Q: What is the target?

A: It is Cas2, a CRISPR-associated endonuclease from an unclassified Methanobrevibacter. The binder is a helical minibinder of 86 residues.

Q: These are the sequences.

Target: MLTVVVYDITDNTSRSYLIKKLQFYGLKRLQKSVFIGYLENIERSNLASDIKTFLSNDSDSIVIFPLCENCKKSILLEGDADIPHDNLTYRFL

Starting binder: GESLGELMTRLKDRVERLQAELGPLGLMSPEFARAVDRFARAADEAEEDPDSPRSRRVERIARLMLRALEAVEEYLERERAARAAQ

Computed backbone of the complex, before any changes:
Amino acid sequence: MLTVVVYDITDNTSRSYLIKKLQFYGLKRLQKSVFIGYLENIERSNLASDIKTFLSNDSDSIVIFPLCENCKKSILLEGDADIPHDNLTYRFL
Amino acid sequence: GESLGELMTRLKDRVERLQAELGPLGLMSPEFARAVDRFARAADEAEEDPDSPRSRRVERIARLMLRALEAVEEYLERERAARAAQ
Repeated sequence: MLTVVVYDITDNTSRSYLIKKLQFYGLKRLQKSVFIGYLENIERSNLASDIKTFLSNDSDSIVIFPLCENCKKSILLEGDADIPHDNLTYRFL
Repeated sequence: GESLGELMTRLKDRVERLQAELGPLGLMSPEFARAVDRFARAADEAEEDPDSPRSRRVERIARLMLRALEAVEEYLERERAARAAQ
């Protein structure tokens, strides 16, 4: 599943460890504090457990969202129309 | 500044735009849709006390989500432009 991680971490040491952990899971940096990549469900669960230790301040935040269930890395790179539409659609209510 | 309701409107607009961008590739995950929906309900509840720590936390998370979605849209645009140039 295509997964996005965004964070706001004040402590420099904690932030450096978080970045290394995200890169270990193969996530690519899109910009400062935003990472994206493909994670299996178990990898995403493991990541969520691993990164909780970097929340050392009440104002710090890490948000992980599984953005797209059927997306693949090549899809984002090419905008490929060959992947079938599934019947799953949703929008904000 | 910007009210929490205005912030949520911007977030919803970004999600809809990104969903259109991902259309033939697949749709926003149901897990993500439920998270955004749960968050919107928390935002409605937080407006009862807009100066509370809870309301400030909801606002911070909403801003992070917006930043992430904007970064994804910019990435897709850059990749599309780069491939068109080949």

Where does the binder sit?

A: It lies across target strands carrying Val6, Leu30, Val34, Phe65 and Leu67, and reaches loop residues such as Ser59 and Ile75. All structures and binding effects here are computed, not measured. Each variant is compared with the current lead, initially the starting binder.

Q: L69R would impair recognition of the target. True?

A: True, predicted recognition is greatly impaired. The binder's Leu69, in helix 3, only grazes target Leu67, yet with arginine there is no reliable pose. A long, charged side chain probably fits badly beside this greasy surface.

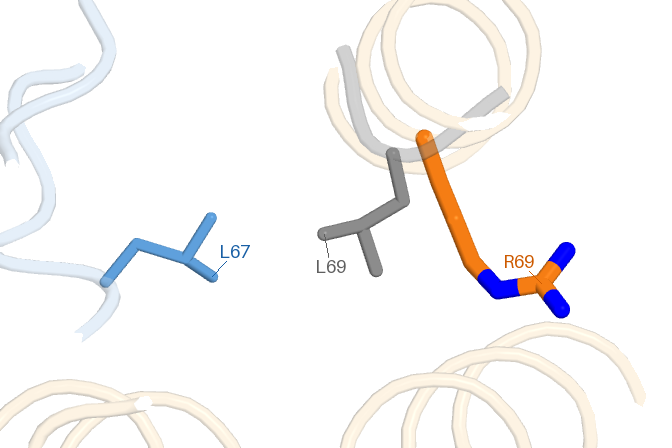
L69R on the earlier pose near target Leu67, with the old side chain gray, the new one orange and target residues blue. In every panel, a dashed line is a polar contact in that particular model; only those that persist from model to model count as bonds in the text.

Q: Does A68G leave the target bound more firmly than the current lead does?

A: No, about as firmly, by prediction. Ala68 in the binder's helix 3 rests on target Val6 and Phe65, which glycine only brushes. The pose shifts: binder Ala71 leaves target Leu30, while binder Leu64 gains target Ser61 and Val63, perhaps compensating for the missing methyl group.

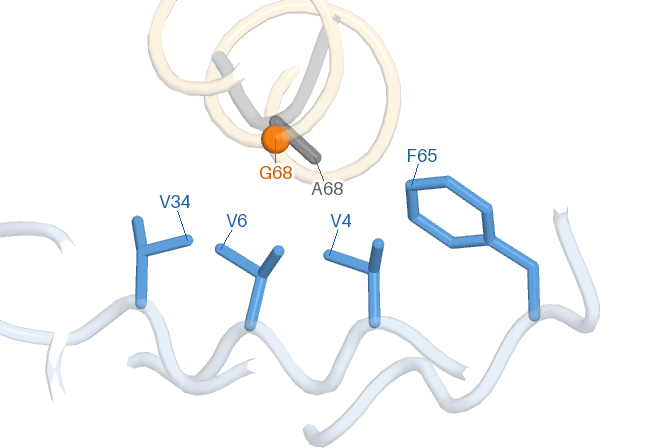
A68G beside target Val4, Val6, Val34 and Phe65.

Q: Does L11Q/P24M/L25I make this a better binder?

A: No, a worse one in the model. All three swaps lie in helix 1, where only Leu25 has a steady contact, with target Ile75. Isoleucine branches closer to the backbone and loses that contact as the pose shifts. This may be the cost, though the other swaps could disturb the helix.

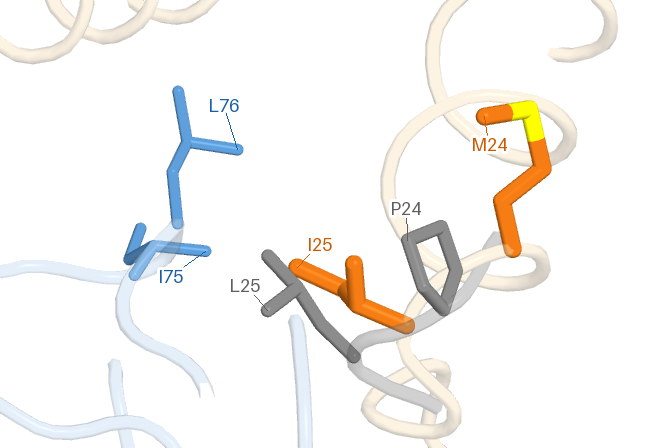
L25I and P24M near target Ile75 and Leu76.

Q: What would you expect L11F/M28I/E31D to do to binding strength?

A: Probably nothing. Binder position 11 stays clear of the target. Met28 in the binder's loop and Glu31 in helix 2 lie against target Leu67 and Pro66 respectively, and their shorter replacements hardly reach them. New hydrogen bonds in the shifted pose may offset this: binder Arg60 to the backbone of target Asp58, and binder Glu74 to target Gln31.

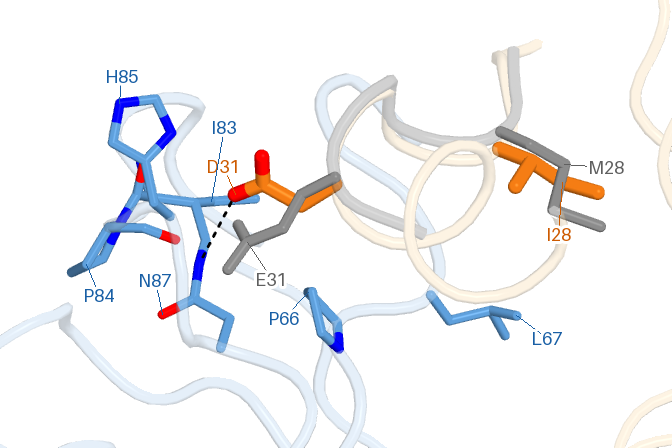
E31D and M28I near target Pro66 and Leu67.

Q: L18W/R78K/R83W would impair recognition. True?

A: True, the prediction is poorer recognition. Tryptophan at 18, in helix 1, keeps leucine's contact with target Leu67. In helix 3, Lys78 loses arginine's faint touch on target Leu30, and position 83 holds nothing either way. The pose moves, and binder Ser29 leaves target Cys68. The bulkier Trp18 could be responsible, but no swap is isolated.

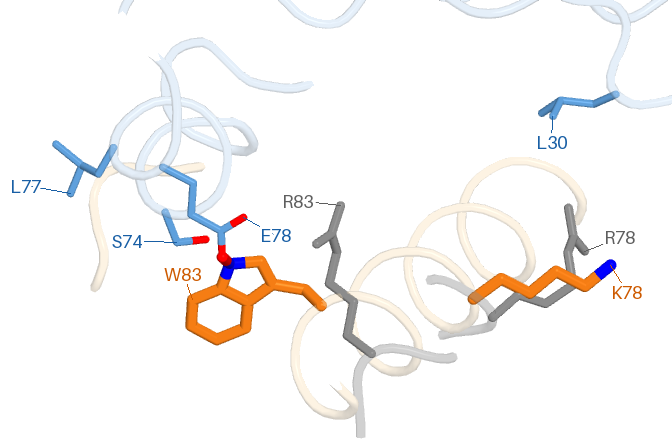
R83W and R78K near target Leu30, Ser74, Leu77 and Glu78.

Q: Is the target held more firmly with L76F?

A: No, the modelled hold is much the same. Leu76 in the binder's helix 3 has no lasting contact, whereas phenylalanine reaches target Ile75. As the pose adjusts, binder Ile61 meets target Val63, but binder Ser29 loses target Cys68. The gains and the loss may cancel.

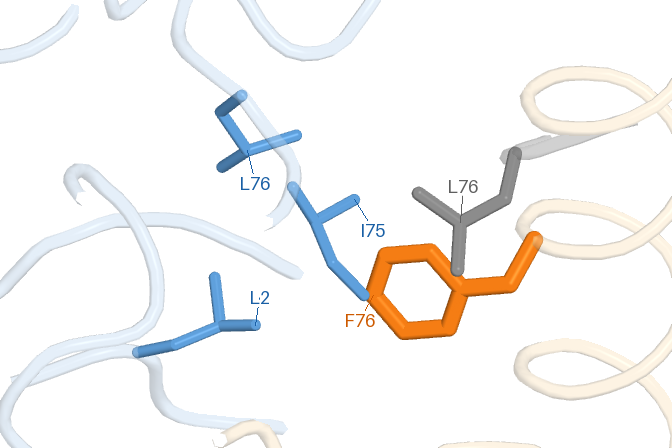
L76F near target Leu2, Ile75 and Leu76.

Q: Is Q19R/R67A/A68D a better binder?

A: No, it is predicted to be far worse, with no dependable pose. Binder Gln19 in helix 1 has no steady partner, and Arg67 in helix 3 skims the target from Gln31 to Val34. Aspartate at 68 would push a charge against target Val6 and Phe65. That is the likeliest problem, although the swaps come together.

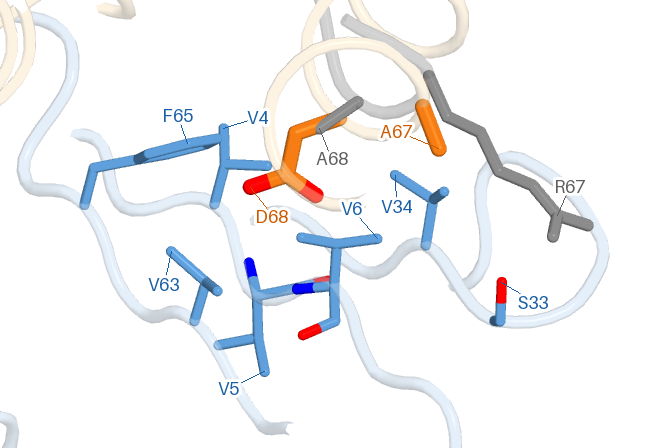
A68D and R67A on the earlier pose, near target Val6, Ser33, Val34 and Phe65.

Q: What should Q19I/A33V/R60L do to binding strength?

A: Probably weaken it. Binder positions 19 and 33 make no steady contact before or after. Arg60 in helix 3 lies against target Ser59 and hydrogen-bonds to its backbone. Leucine cannot make that side-chain bond and only grazes target Asp8, Ser59 and Ser61 in a shifted pose. This polar edge may suit arginine better.

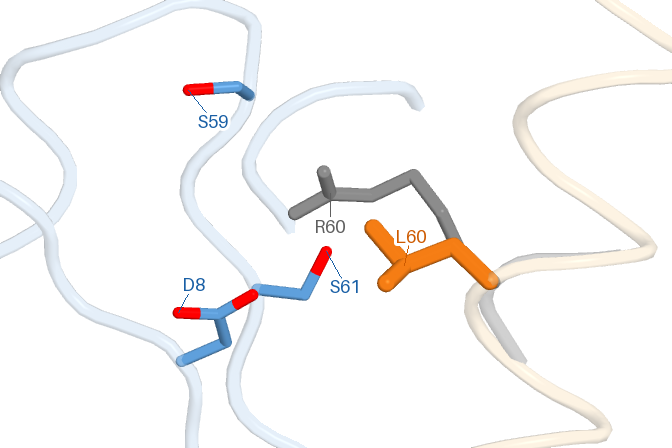
R60L near target Asp8, Ser59 and Ser61.

Q: L11R would impair recognition. True?

A: True, computed recognition falls. Neither residue at this helix 1 position holds the target, and although the pose shifts, binder Leu64 actually gains target Ser61. The contacts do not explain the decline. Leucine may support the binder's own fold, which would fit the earlier variants: the one with phenylalanine here holds level, while the one with glutamine drops.

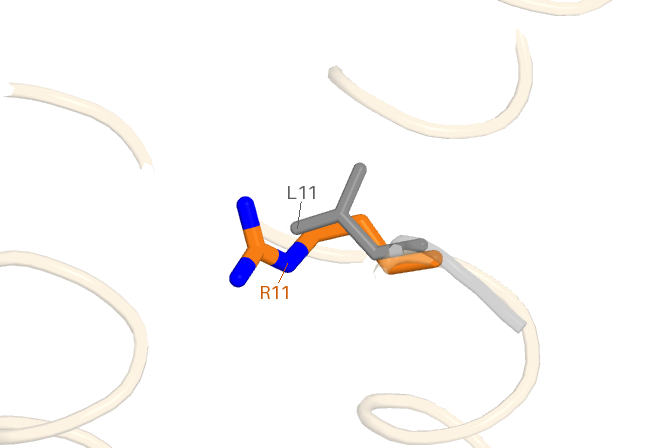
L11R, with no target residue close enough to draw.

Q: Does A35R/F39M/P53R give a firmer hold on the target?

A: Yes, a firmer one is predicted, and this variant becomes the current lead. Ala35 in the binder's helix 2 has no steady contact, but in the shifted pose arginine reaches far enough to hydrogen-bond to the backbone of target Ile64. Binder positions 39 and 53 remain without steady partners. The new bond is a plausible cause, though the credit belongs to the set.

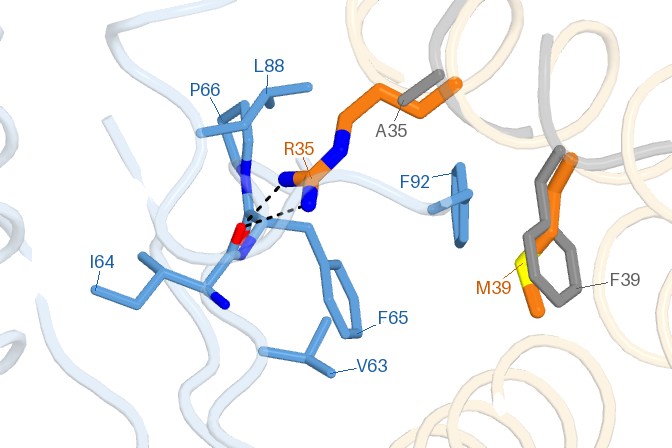
A35R and F39M near target Val63, Ile64, Phe65 and Pro66.

Q: Does adding I61T make a better binder?

A: Yes, the model says so, and it joins the previous three swaps in the current lead. Threonine in helix 3 keeps isoleucine's packing on target Val63. Binder Ser29 gains packing on target Leu67, and binder Leu64 on target Ser61. A smaller, partly polar side chain may let the helix settle better near the target's polar edge.

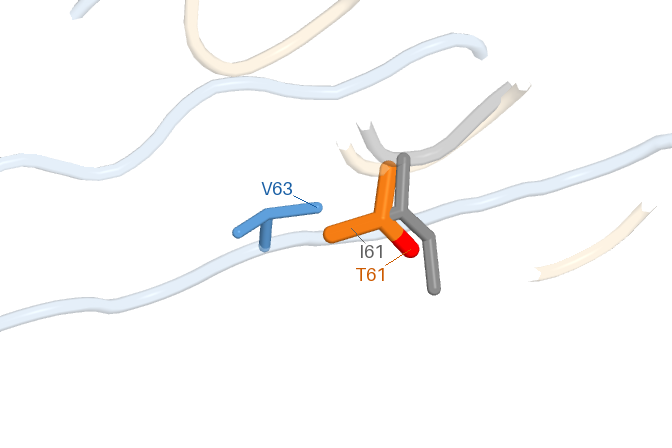
I61T beside target Val63.

Q: What effect on binding would you expect from L7V?

A: Probably a weakening. Neither side chain at this helix 1 position has a steady target contact. Elsewhere, binder Met28 loses target Leu67, and binder Glu79 comes close to target Glu78, bringing negative charges together. The smaller valine may alter how the binder's helices pack, indirectly disturbing the interface.

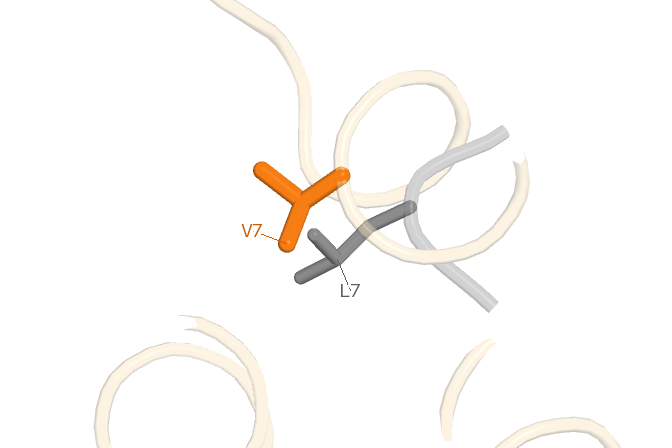
L7V, with no target residue near enough to show.

Q: A68S would impair recognition. True?

A: True, and severely in the prediction, which yields no trustworthy pose. The binder's Ala68 sits against target Val6 and Phe65. Serine adds just a hydroxyl, but burying it among those nonpolar side chains probably costs space and leaves it without a hydrogen-bond partner.

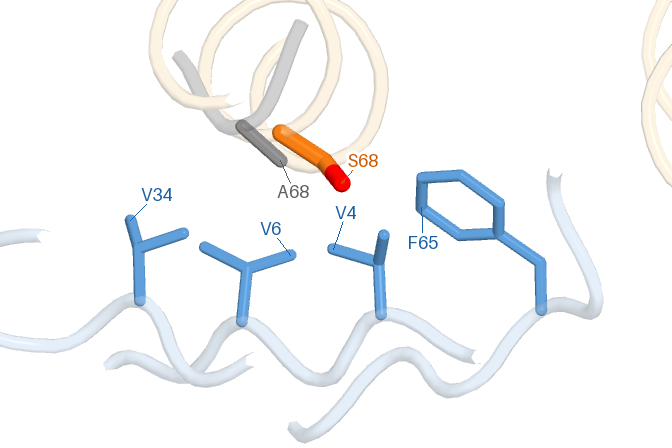
A68S on the earlier pose, beside target Val4, Val6, Val34 and Phe65.

Q: Does A82E leave the target more firmly bound?

A: No, the expected binding is about equal. Position 82, near the end of the binder's helix 3, has no steady target contact as alanine or glutamate, so the added charge probably just faces solvent.

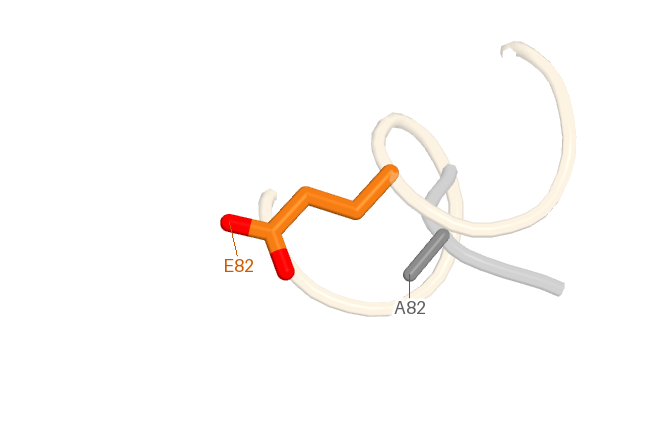
A82E, with no target residue within drawing range.

Q: Does A68G make a better binder when applied to the current lead?

A: No, again it is predicted to be little different. Packing on target Val6 and Phe65 gives way to light touches on Val4, Val6 and Val34. Binder Arg67 trades its hydrogen bond to target Ser33 for packing on Val6. This spot seems to tolerate a gap far better than an added polar group. The current lead keeps alanine.

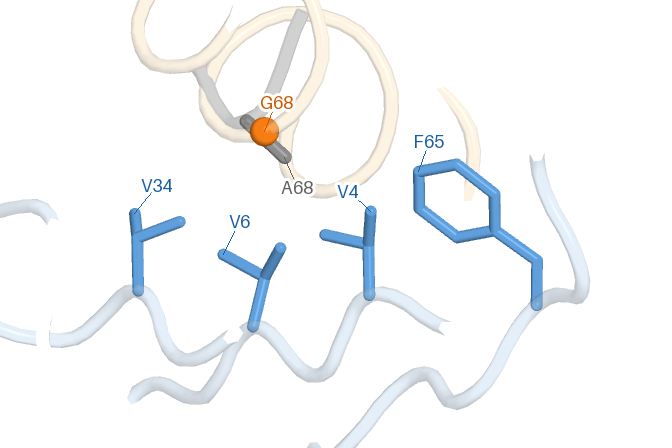
A68G in the current lead, near target Val4, Val6, Val34 and Phe65.

Q: What would E74P do to binding strength?

A: Probably weaken it greatly. Binder Glu74 has only a slight contact with target Gln31, which proline loses. Proline also lacks the backbone hydrogen a helix needs, so it likely distorts helix 3. In the shifted pose, binder Leu18 and Met28 leave target Leu67, and binder Leu27 loses its backbone bond to target Glu69. New packing of binder Leu64 on target Tyr7 and binder Leu76 on target Leu67 evidently cannot compensate.

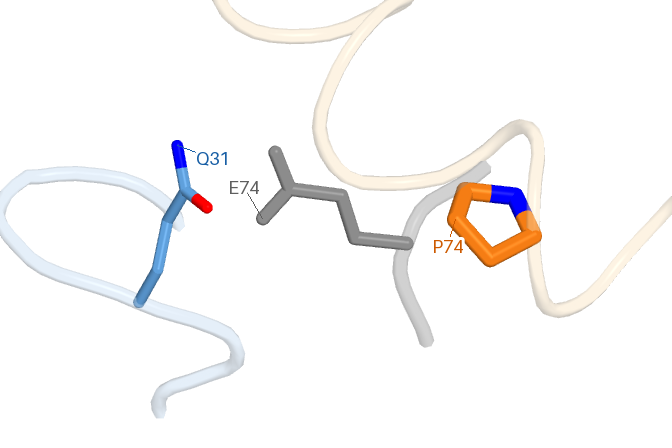
E74P near target Gln31.

Q: E31I/L64I/R78E would impair recognition. True?

A: True, predicted recognition drops sharply, and no credible pose remains. Binder Glu31 packs on target Pro66 and forms a salt bridge with target Arg44, which isoleucine cannot do. Binder Leu64 lies on target Val6, Ser61 and Val63, where isoleucine's different branching may fit poorly. Binder Arg78 has no steady contact, though glutamate reverses its charge. Their separate shares are unknown.

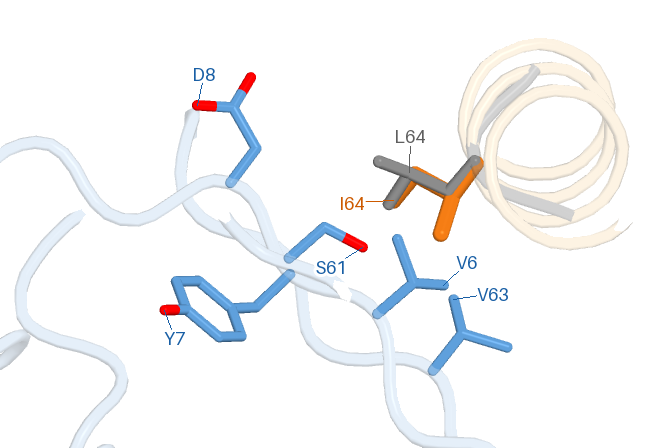
L64I on the earlier pose, near target Val6, Tyr7, Asp8, Ser61 and Val63.

Q: Which design comes out best overall?

A: The one carrying A35R/F39M/P53R/I61T. It is predicted to bind far better than the starting binder, with a confidently modelled interface.

Its sequence: GESLGELMTRLKDRVERLQAELGPLGLMSPEFARRVDRMARAADEAEEDPDSRRSRRVERTARLMLRALEAVEEYLERERAARAAQ

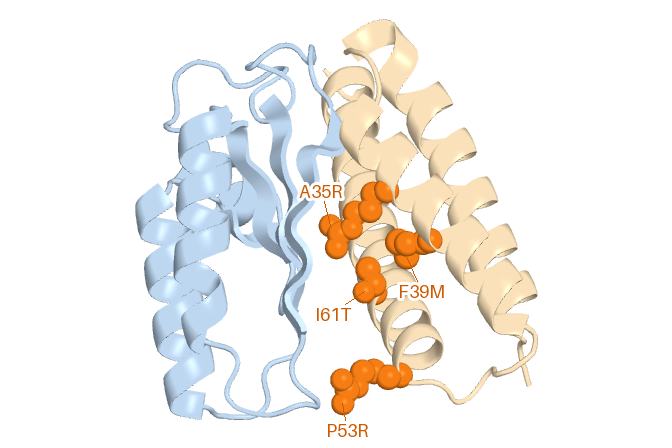
The whole final complex, with the target pale blue, the binder pale orange and side chains that differ from the start as orange spheres.

Q: What does this target want from a binder?

A: The predictions favor nonpolar cover for its strands. Binder Leu18, Met28, Phe32 and Val72 surround target Leu67. Binder Leu64, Met65, Ala68 and Leu69 cover the patch of target Val6, Val63 and Phe65, with the smaller Thr61 preferred to isoleucine alongside. Binder Ala71 and Tyr75 meet target Leu30, and binder Leu25 meets target Ile75.

Around that patch, they favor polar side chains with reach: binder Glu31 for target Arg44, binder Arg67 for target Ser33, and binder Arg35 and Arg60 for the target backbone at Ile64 and Asp58. Binder Leu25, Leu27 and Ser29 add backbone-to-backbone hydrogen bonds.

Position 68 should stay tiny and free of polar side chains. The predictions also argue against arginine at 69, proline at 74, and shrinking Leu7 or putting a charge at Leu11, even though these two leucines have no steady contact with the target.